# Replacements in an antibody Fv modeled against an acylphosphatase

The target is an acylphosphatase from Hyphomicrobiales, possibly one domain of the full protein. Its site combines a helical face with neighboring strands and a loop.

Target sequence: MSVDLFAFHVRITGKVQGVSYRAWTRDEAVQLGLTGWVRNEGDGSVSALIVGTSKSTSAMLERLWDGPSGSKVRAVDPQAIILDRALDGFVIADTV

Starting Fv: VH: EVQLVESGGGLVQPGGSLRLSCAASGFTGTFNIIDWVRQAPGKGLEWVADVIIVLDLPIYNQRFKGRFTLSVDRSKNTLYLQMNSLRAEDTAVYYCARLNFTRRSLDYWGQGTLVTVSS VL: DIQMTQSPSSLSASVGDRVTITCKASQDINSYVAWYQQKPGKAPKLLIYSTDDLETGVPSRFSGSGSGTDFTLTISSLQPEDFATYYCQQRRNYPVTFGQGTKVEIK

Predicted starting complex, target first:
């Protein structure tokens, strides 16, 4: 079975660290069947890699604006990338 | 520089069909969203649809569901709005506009193409 | 659907006047409001995004404010080139919706 997969590197800014944003992101991504990762960055932003179908990646990009209670998303900045290998699951990655 | 050029407008009878084009150029980056917005003569702006170009994934205003279809030719960076079963109330200038996703706003607009639906 | 209600629908003002246009959303739209200017026969032009951020090249006499459901566009000193119709727009939820417009006439 052949399914087109799309990959986005996403930078999220605002009040997005220390508010459970990464855990929320993982849970939403799993719900949508995405693979990838999410991590805090040293500059206070959050970065994510999301990989999935056209519909699931589009849905996730919109959800990233919402965030959990206590967050305040200022921007969601996606870049489409080429990803040649499958990723396993969706994980919270270490900072740095 | 970002440029958007609409074409394909004209006079069509009620019940007829028309395909509009939006030729896009000058985009940077790999994530671009284009909206279609219309404006009836003397009236305000009405959102019709958008599409995420790289995903070829349109979202429609429900008011037009089943009559209007949006498609993308990614090799030409051109969008098409197929309008079927046209009615007099579809008479409007049709614009395509680029969504800046990070700012959630339409920062570049074409000059529009006029569609007139009249007997 | 989120309704955006602008007021007034039209106004007349003199060059140099302070002009205020309001836009009320039928539900909380966070800060996801943009304002557009449209001159007769022309496409709309983005003025303000995210409630209060000025688009590049827009004169500083334009400003935005508000939160939640109530939003305002202000022109601090109206100039002759500000003759236009102004629209607010929410992009919190689909469908995307615009206010009905406010026509600003000089006189």
């Amino acid at each position: 079975m052949s399914v087109d997969l799309f990959a986005f590197h996403v930078r999220i800014t605002g009040k997005v660290q220390g508010v459970s944003y990464r855990a929320w992101t993982r849970d939403e991504a799993v719900q949508l069947g995405l693979t990838g990762w999410v991590r805090n960055e040293g500059d206070g932003s959050v970065s994510a890699l999301i990989v999935g179908t056209s519909k699931s990646t589009s849905a996730m990009l919109e959800r990233l604006w919402d965030g959990p209670s206590g967050s305040k998303v200022r921007a969601v900045d996606p870049q489409a990338i080429i990803l040649d290998r499958a990723l396993d699951g969706f994980v919270i990655a270490d900072t740095v | 520089e970002v440029q958007l050029v609409e074409s394909g407008g004209g006079l069509v009878q009620p019940g007829g069909s028309l395909r509009l084009s939006c030729a896009a150029s000058g985009f940077t980056g790999t994530f671009n969203i284009i909206d279609w917005v219309r404006q009836a003569p003397g009236k305000g702006l009405e959102w019709v649809a958008d599409v995420i170009i790289v995903l070829d994934l349109p979202i429609y205003n429900q008011r037009f569901k089943g009559r209007f279809t949006l498609s993308v030719d990614r090799s030409k960076n051109t969008l098409y709005l197929q309008m079927n079963s046209l009615r007099a109330e579809d008479t409007a200038v049709y614009y395509c506009a680029r969504l800046n996703f990070t700012r959630r706003s339409l920062d570049y607009w074409g000059q529009g193409t006029l569609v007139t639906v009249s007997s | 659907d989120i309704q955006m209600t602008q007021s007034p629908s039209s106004l007349s003002a003199s060059v140099g006047d302070r002009v205020t246009i309001t836009c009320k959303a039928s539900q909380d739209i966070n800060s996801y409001v943009a304002w557009y200017q449209q001159k007769p026969g022309k496409a709309p032009k983005l003025l303000i995004y995210s409630t209060d951020d000025l688009e590049t090249g827009v004169p500083s006499r334009f400003s935005g404010s508000g939160s939640g459901t109530d939003f305002t566009l202000t022109i601090s000193s109206l100039q002759p080139e500000d003759f236009a119709t102004y629209y607010c727009q929410q992009r919190r939820n689909y469908p995307v919706t615009f206010g009905q417009g406010t026509k600003v006439e000089i006189k």

Residues are numbered sequentially along each chain. All structures here are models, and every effect on binding is a prediction drawn from them, not a measurement.

The target presents hydrophobic side chains at Phe6, Phe8, Leu61, Trp65, Val76 and Pro78, with acidic Glu62 and Asp66 nearby. Each mutant is made from and compared with the template, the best design so far.

## Heavy-chain T30R

Heavy-chain T30R is predicted to bind much worse. Thr30, in CDR-H1, rests on target Ala80 and hydrogen-bonds to its backbone, whereas the mutant cannot be placed reliably. A long, charged arginine may not fit so close to the strand.

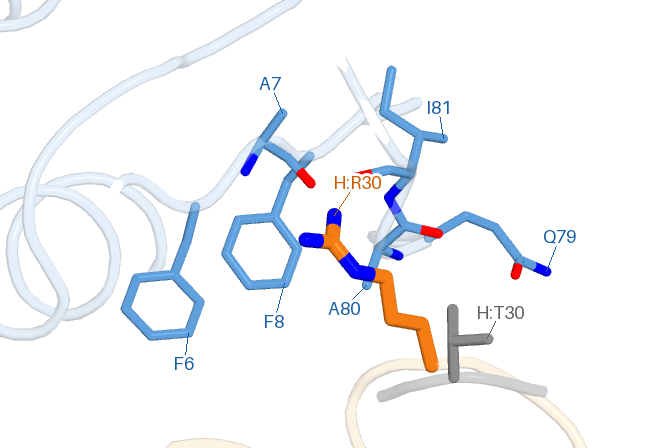
Heavy-chain T30R overlaid on the template pose near target Phe8 and Ala80, with the old side chain gray, the new one orange and target residues blue. Dashes in these pictures mark polar contacts in a single prediction; some don't hold up in repeat predictions, and the text doesn't count them.

## Light-chain Y32S

Predicted binding is essentially unchanged by light-chain Y32S, and the template stays. Tyr32, in CDR-L1, lies against target Trp65, while serine makes no lasting contact. Heavy-chain Leu55 also loses touch with target Ser58. The tyrosine ring appears dispensable in this template.

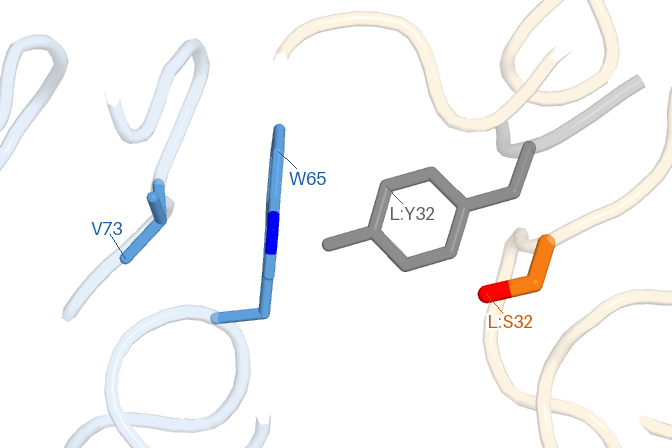
Light-chain Y32S beside target Trp65 and Val73.

## Light-chain I29P

Light-chain I29P brings a large predicted loss. Ile29 has no persistent target contact, yet the mutant lacks a dependable pose. The effect is presumably indirect: proline restricts the backbone and may distort CDR-L1.

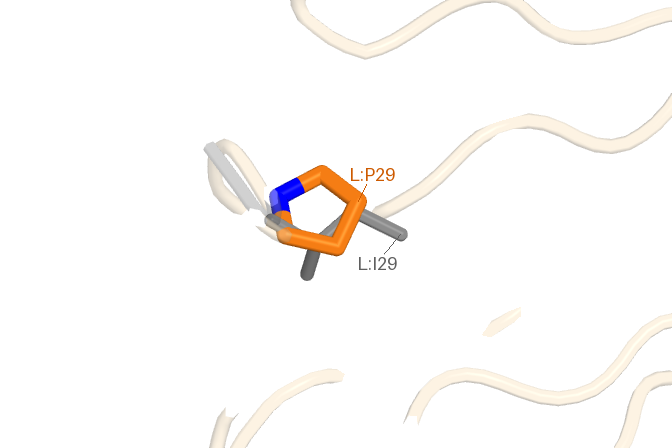
Light-chain I29P overlaid on the template pose, with no target residue close enough to show.

## Heavy-chain R104V

With heavy-chain R104V, the Fv is predicted to bind far worse. Arg104, in CDR-H3, forms a salt bridge with target Glu62 and leans on Trp65. The mutant's placement is uncertain, probably because valine has neither the charge nor the reach for these roles.

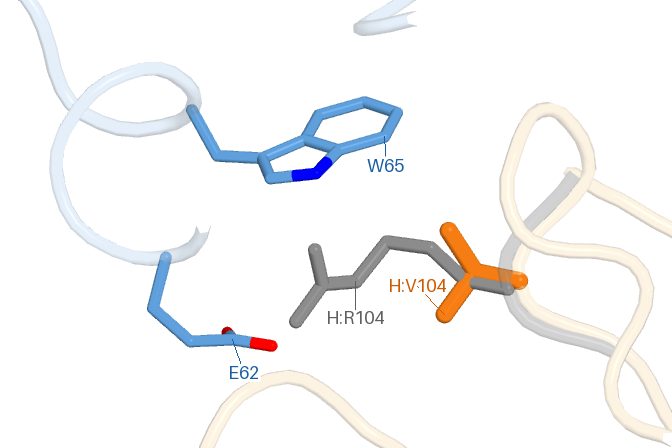
Heavy-chain R104V overlaid on the template pose beside target Glu62 and Trp65.

## Light-chain N30Y

Light-chain N30Y is predicted to bind worse. Asn30, in CDR-L1, only grazes target Lys72, and no trustworthy pose emerges with tyrosine. So faint a contact explains little, though the ring may crowd the edge of the site.

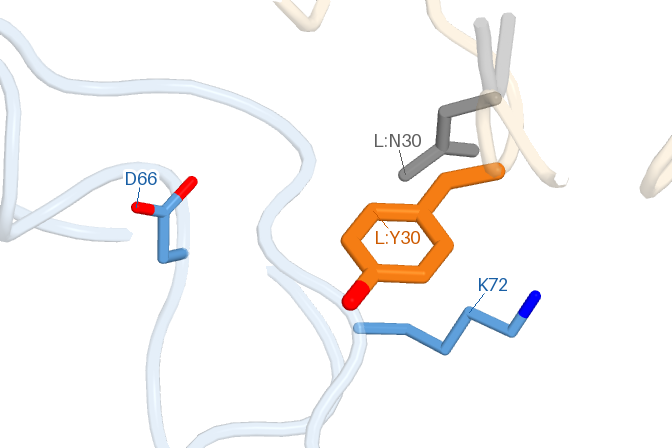
Light-chain N30Y near target Asp66 and Lys72.

## Light-chain R92E

A large predicted loss follows light-chain R92E. Arg92, in CDR-L3, forms a salt bridge with target Asp66, and the mutant has no well-defined binding mode. Reversing the charge likely turns attraction into repulsion.

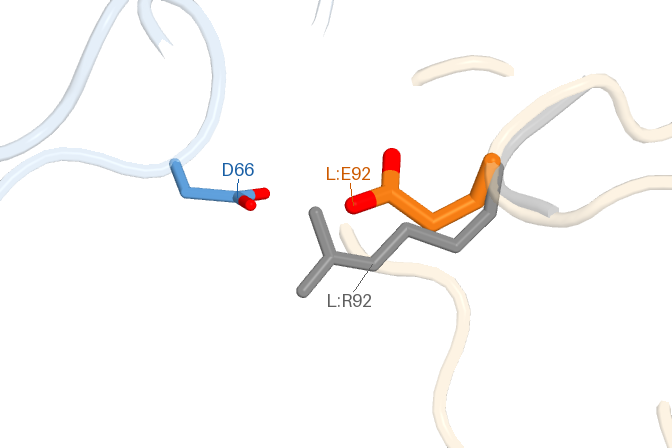
Light-chain R92E overlaid on the template pose beside target Asp66.

## Heavy-chain F31I

Heavy-chain F31I is predicted to bind much worse. Phe31, in CDR-H1, sits against target Phe8, Leu61 and Pro78, linking strands and helix. With isoleucine the pose is unresolved, suggesting that a smaller, branched hydrophobe cannot stand in for the broad ring.

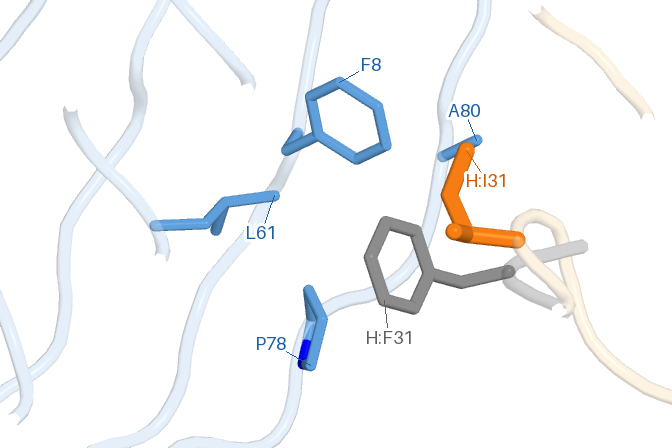
Heavy-chain F31I overlaid on the template pose among target Phe8, Leu61, Pro78 and Ala80.

## Heavy-chain T102S

Heavy-chain T102S gives a large predicted gain and becomes the template. Thr102, in CDR-H3, touches target Ala75 and hydrogen-bonds to the Val76 backbone. Serine gives up the Ala75 contact, keeps the backbone bond and adds a hydrogen bond to target Asp77. Dropping the methyl group may let the hydroxyl settle more favorably along the strand.

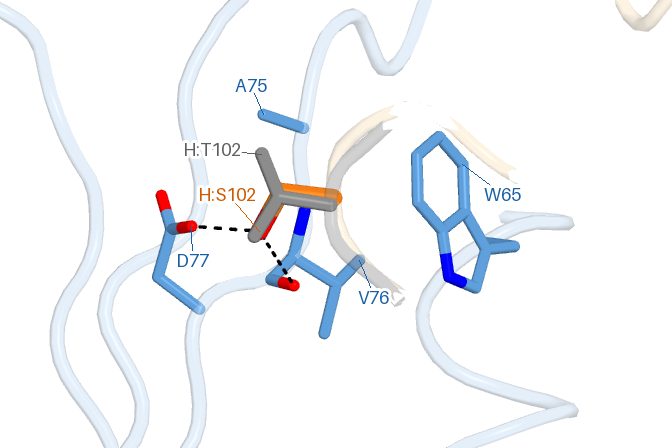
Heavy-chain T102S beside target Ala75, Val76 and Asp77.

## Heavy-chain L55F

The heavy-chain L55F mutant is predicted to bind far worse. At this CDR-H2 position, both residues contact target Phe6, Phe8, Ser54 and Ser58. Elsewhere, heavy-chain Val54 leaves target Phe8, heavy-chain Leu57 leaves target Lys55, and heavy-chain Ser102 loses its bond to the target Val76 backbone. The larger ring may hold its place by pushing the rest of the interface away.

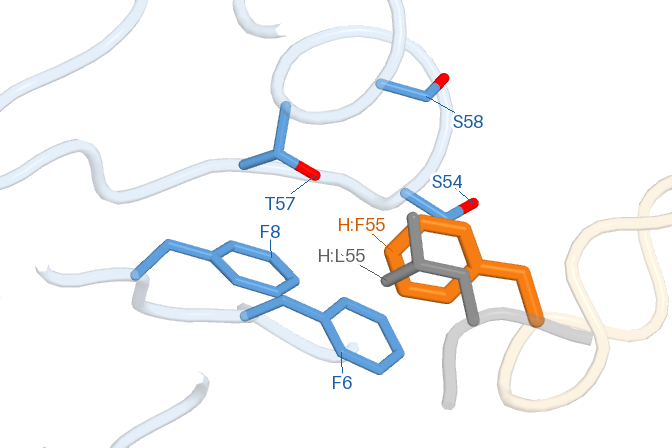
Heavy-chain L55F among target Phe6, Phe8, Ser54 and Ser58.

## Heavy-chain S102Y

Heavy-chain S102Y causes a large predicted loss. Ser102 hydrogen-bonds to target Asp77 and the Val76 backbone, but the mutant cannot be positioned with confidence. Tyrosine carries its hydroxyl beyond a bulky ring, probably too far out for a spot that suits serine better than even threonine.

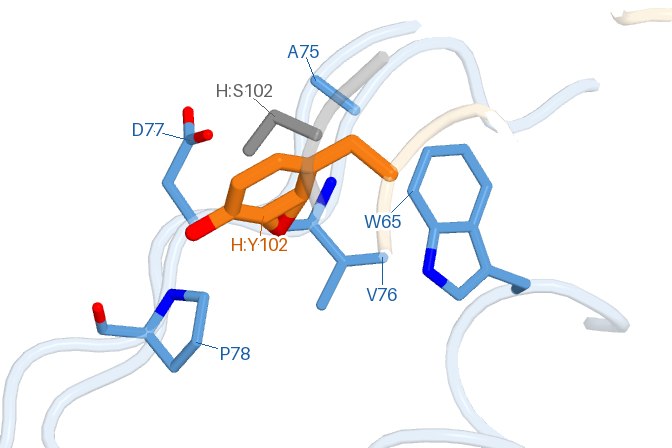
Heavy-chain S102Y near target Trp65, Val76 and Asp77.

## Heavy-chain F101V

Heavy-chain F101V is predicted to bind much worse. Phe101, in CDR-H3, nestles among target Leu61, Glu62, Trp65, Val76 and Pro78. The mutant has no reliable pose, and valine is likely too small to fill this mostly hydrophobic space between helix and strand.

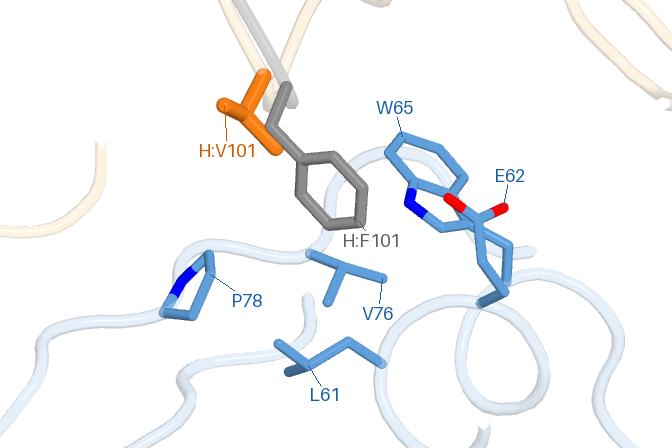
Heavy-chain F101V overlaid on the template pose among target Leu61, Trp65, Val76 and Pro78.

## Heavy-chain L57E

With heavy-chain L57E, the Fv is predicted to bind far better, and this mutant becomes the template. Leu57, in CDR-H2, contacts only target Lys55. Glutamate lies against target Ser54, Lys55 and Ser58 and hydrogen-bonds to Ser54. A carboxylate plausibly suits this polar end of the helix, although no salt bridge to Lys55 appears.

More distant changes may contribute. Heavy-chain Ile52 meets target Ser58, light-chain Tyr32 hydrogen-bonds to the target Val73 backbone, and light-chain Asp53 forms a salt bridge with target Arg74. Heavy-chain Thr30 eases away from target Ala80.

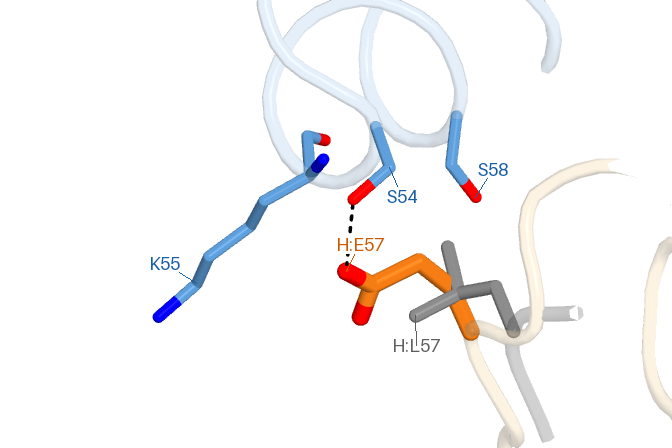
Heavy-chain L57E beside target Ser54, Lys55 and Ser58.

## Heavy-chain S102P

A large predicted loss accompanies heavy-chain S102P. The template's serine bonds to target Val76 and Asp77, while the mutant's placement is uncertain. Proline has neither a hydroxyl nor a backbone NH, so it likely forfeits those bonds and may also bend CDR-H3.

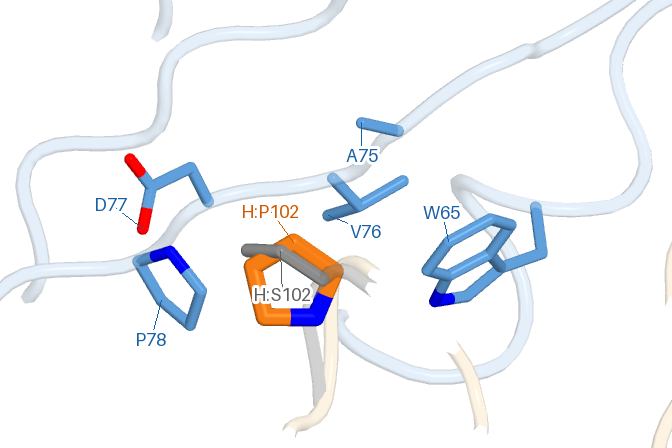
Heavy-chain S102P overlaid on the template pose near target Val76 and Asp77.

## Light-chain P95R

Light-chain P95R is predicted to bind worse. Neither residue at this CDR-L3 position engages the target consistently. However, light-chain Tyr94 loses a hydrogen bond to target Glu62, and heavy-chain Ile52 separates from target Ser58. Proline may hold the loop in a shape that presents Tyr94.

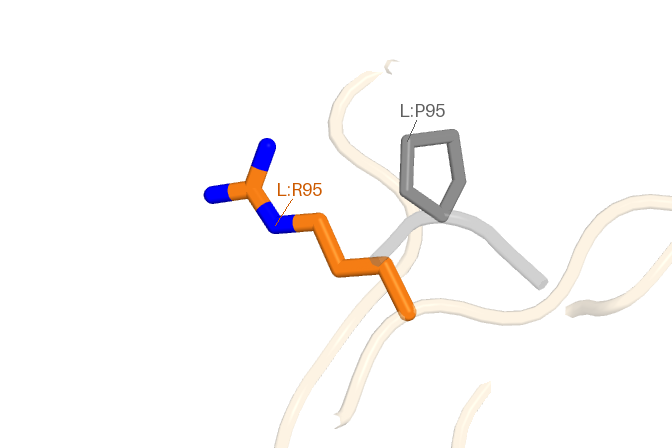
Light-chain P95R, with no target residue close enough to show.

## Heavy-chain T30S

Heavy-chain T30S makes no appreciable difference to predicted binding and is not carried forward. In this template Thr30 merely brushes target Ala80, as does serine. Together with the earlier arginine mutant, this suggests a position that accepts small side chains but gains little from the methyl group.

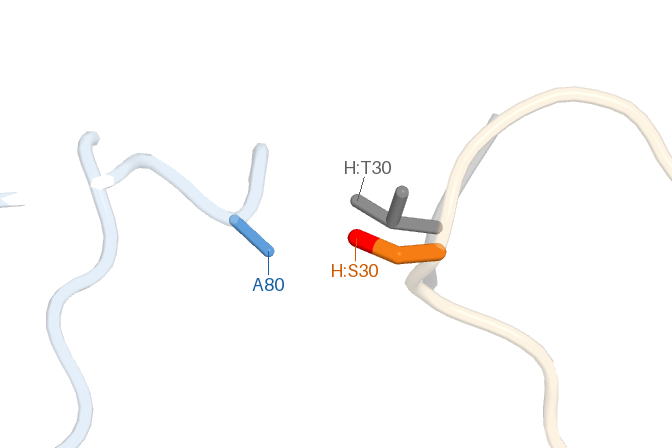
Heavy-chain T30S beside target Ala80.

## Heavy-chain R103I

Heavy-chain R103I is predicted to bind much worse. Arg103, in CDR-H3, has no sustained target contact, and isoleucine only skims target Trp65. Heavy-chain Thr30 gains hydrogen bonds to target Gln79 and settles on Ala80. Meanwhile heavy-chain Glu57 leaves target Ser58, and light-chain Tyr32 and Tyr94 lose their bonds to target Val73 and Glu62, respectively. The Fv seems to shift at the light chain's expense, though the contacts do not show why.

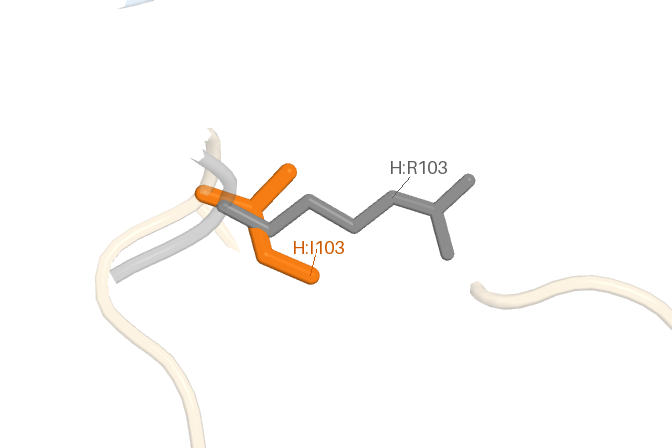
Heavy-chain R103I, with no target residue close enough to show.

## Light-chain Y32K

Light-chain Y32K yields a predicted loss. Tyr32 now rests on target Trp65 and hydrogen-bonds to the backbone of Trp65 and Val73. Lysine still touches Trp65 but bonds to the target Arg74 backbone instead, and the salt bridge between light-chain Asp53 and Arg74 disappears. Since serine is tolerated in the starting Fv, the cause may be the added positive charge near Arg74, or a greater role for tyrosine in this template.

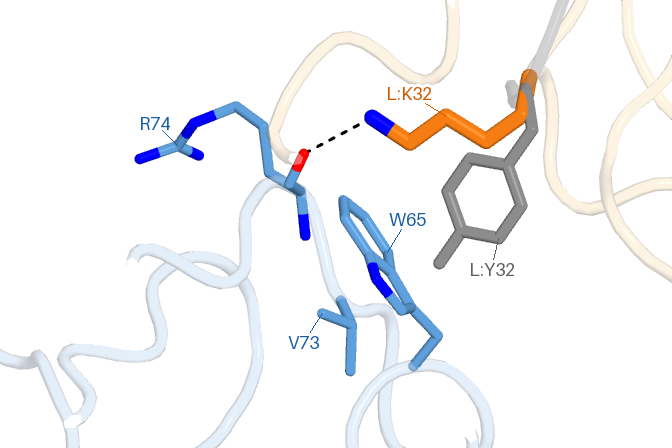
Light-chain Y32K beside target Trp65, Val73 and Arg74.

## The final design

The best design carries heavy-chain L57E/T102S. It is predicted to bind far better than the starting Fv, with a confidently modeled interface.

Final Fv: VH: EVQLVESGGGLVQPGGSLRLSCAASGFTGTFNIIDWVRQAPGKGLEWVADVIIVLDEPIYNQRFKGRFTLSVDRSKNTLYLQMNSLRAEDTAVYYCARLNFSRRSLDYWGQGTLVTVSS VL: DIQMTQSPSSLSASVGDRVTITCKASQDINSYVAWYQQKPGKAPKLLIYSTDDLETGVPSRFSGSGSGTDFTLTISSLQPEDFATYYCQQRRNYPVTFGQGTKVEIK

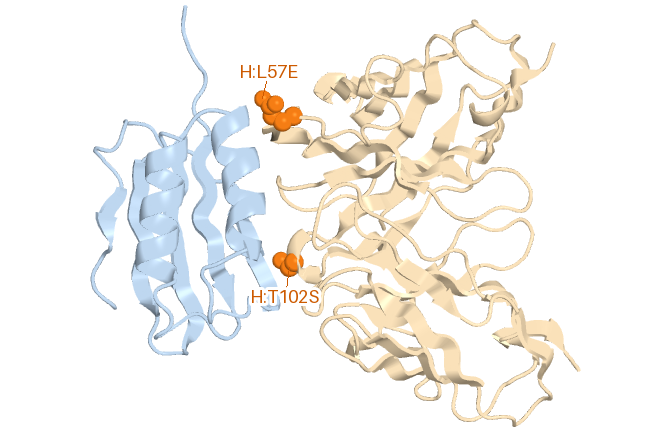
The final complex, with the target pale blue, the Fv pale orange and the heavy-chain L57E/T102S side chains as orange spheres.

## What the target wants from a binder

The predictions favor a closely fitted hydrophobic center. Phenylalanines at heavy-chain 31 and 101 cover the surface formed by target Phe8, Leu61, Trp65, Val76 and Pro78, and the smaller aliphatic replacements do poorly. Against target Phe6 and Phe8, heavy-chain 55 prefers leucine to the larger phenylalanine.

Around this center, the models favor matched polar groups: arginines at heavy-chain 104 and light-chain 92 for target Glu62 and Asp66, serine at heavy-chain 102 for the Val76 backbone and Asp77, and glutamate at heavy-chain 57 near Ser54 and Lys55. Light-chain Tyr32, Asp53 and Tyr94 add hydrogen bonds and a salt bridge at the rim.

The predictions disfavor bulk at heavy-chain 30 and 102 and light-chain 30, proline at heavy-chain 102, an acid facing target Asp66, and lysine at light-chain 32. They also favor keeping light-chain Ile29 and Pro95 and heavy-chain Arg103, which make no regular target contact but may shape the loops that do.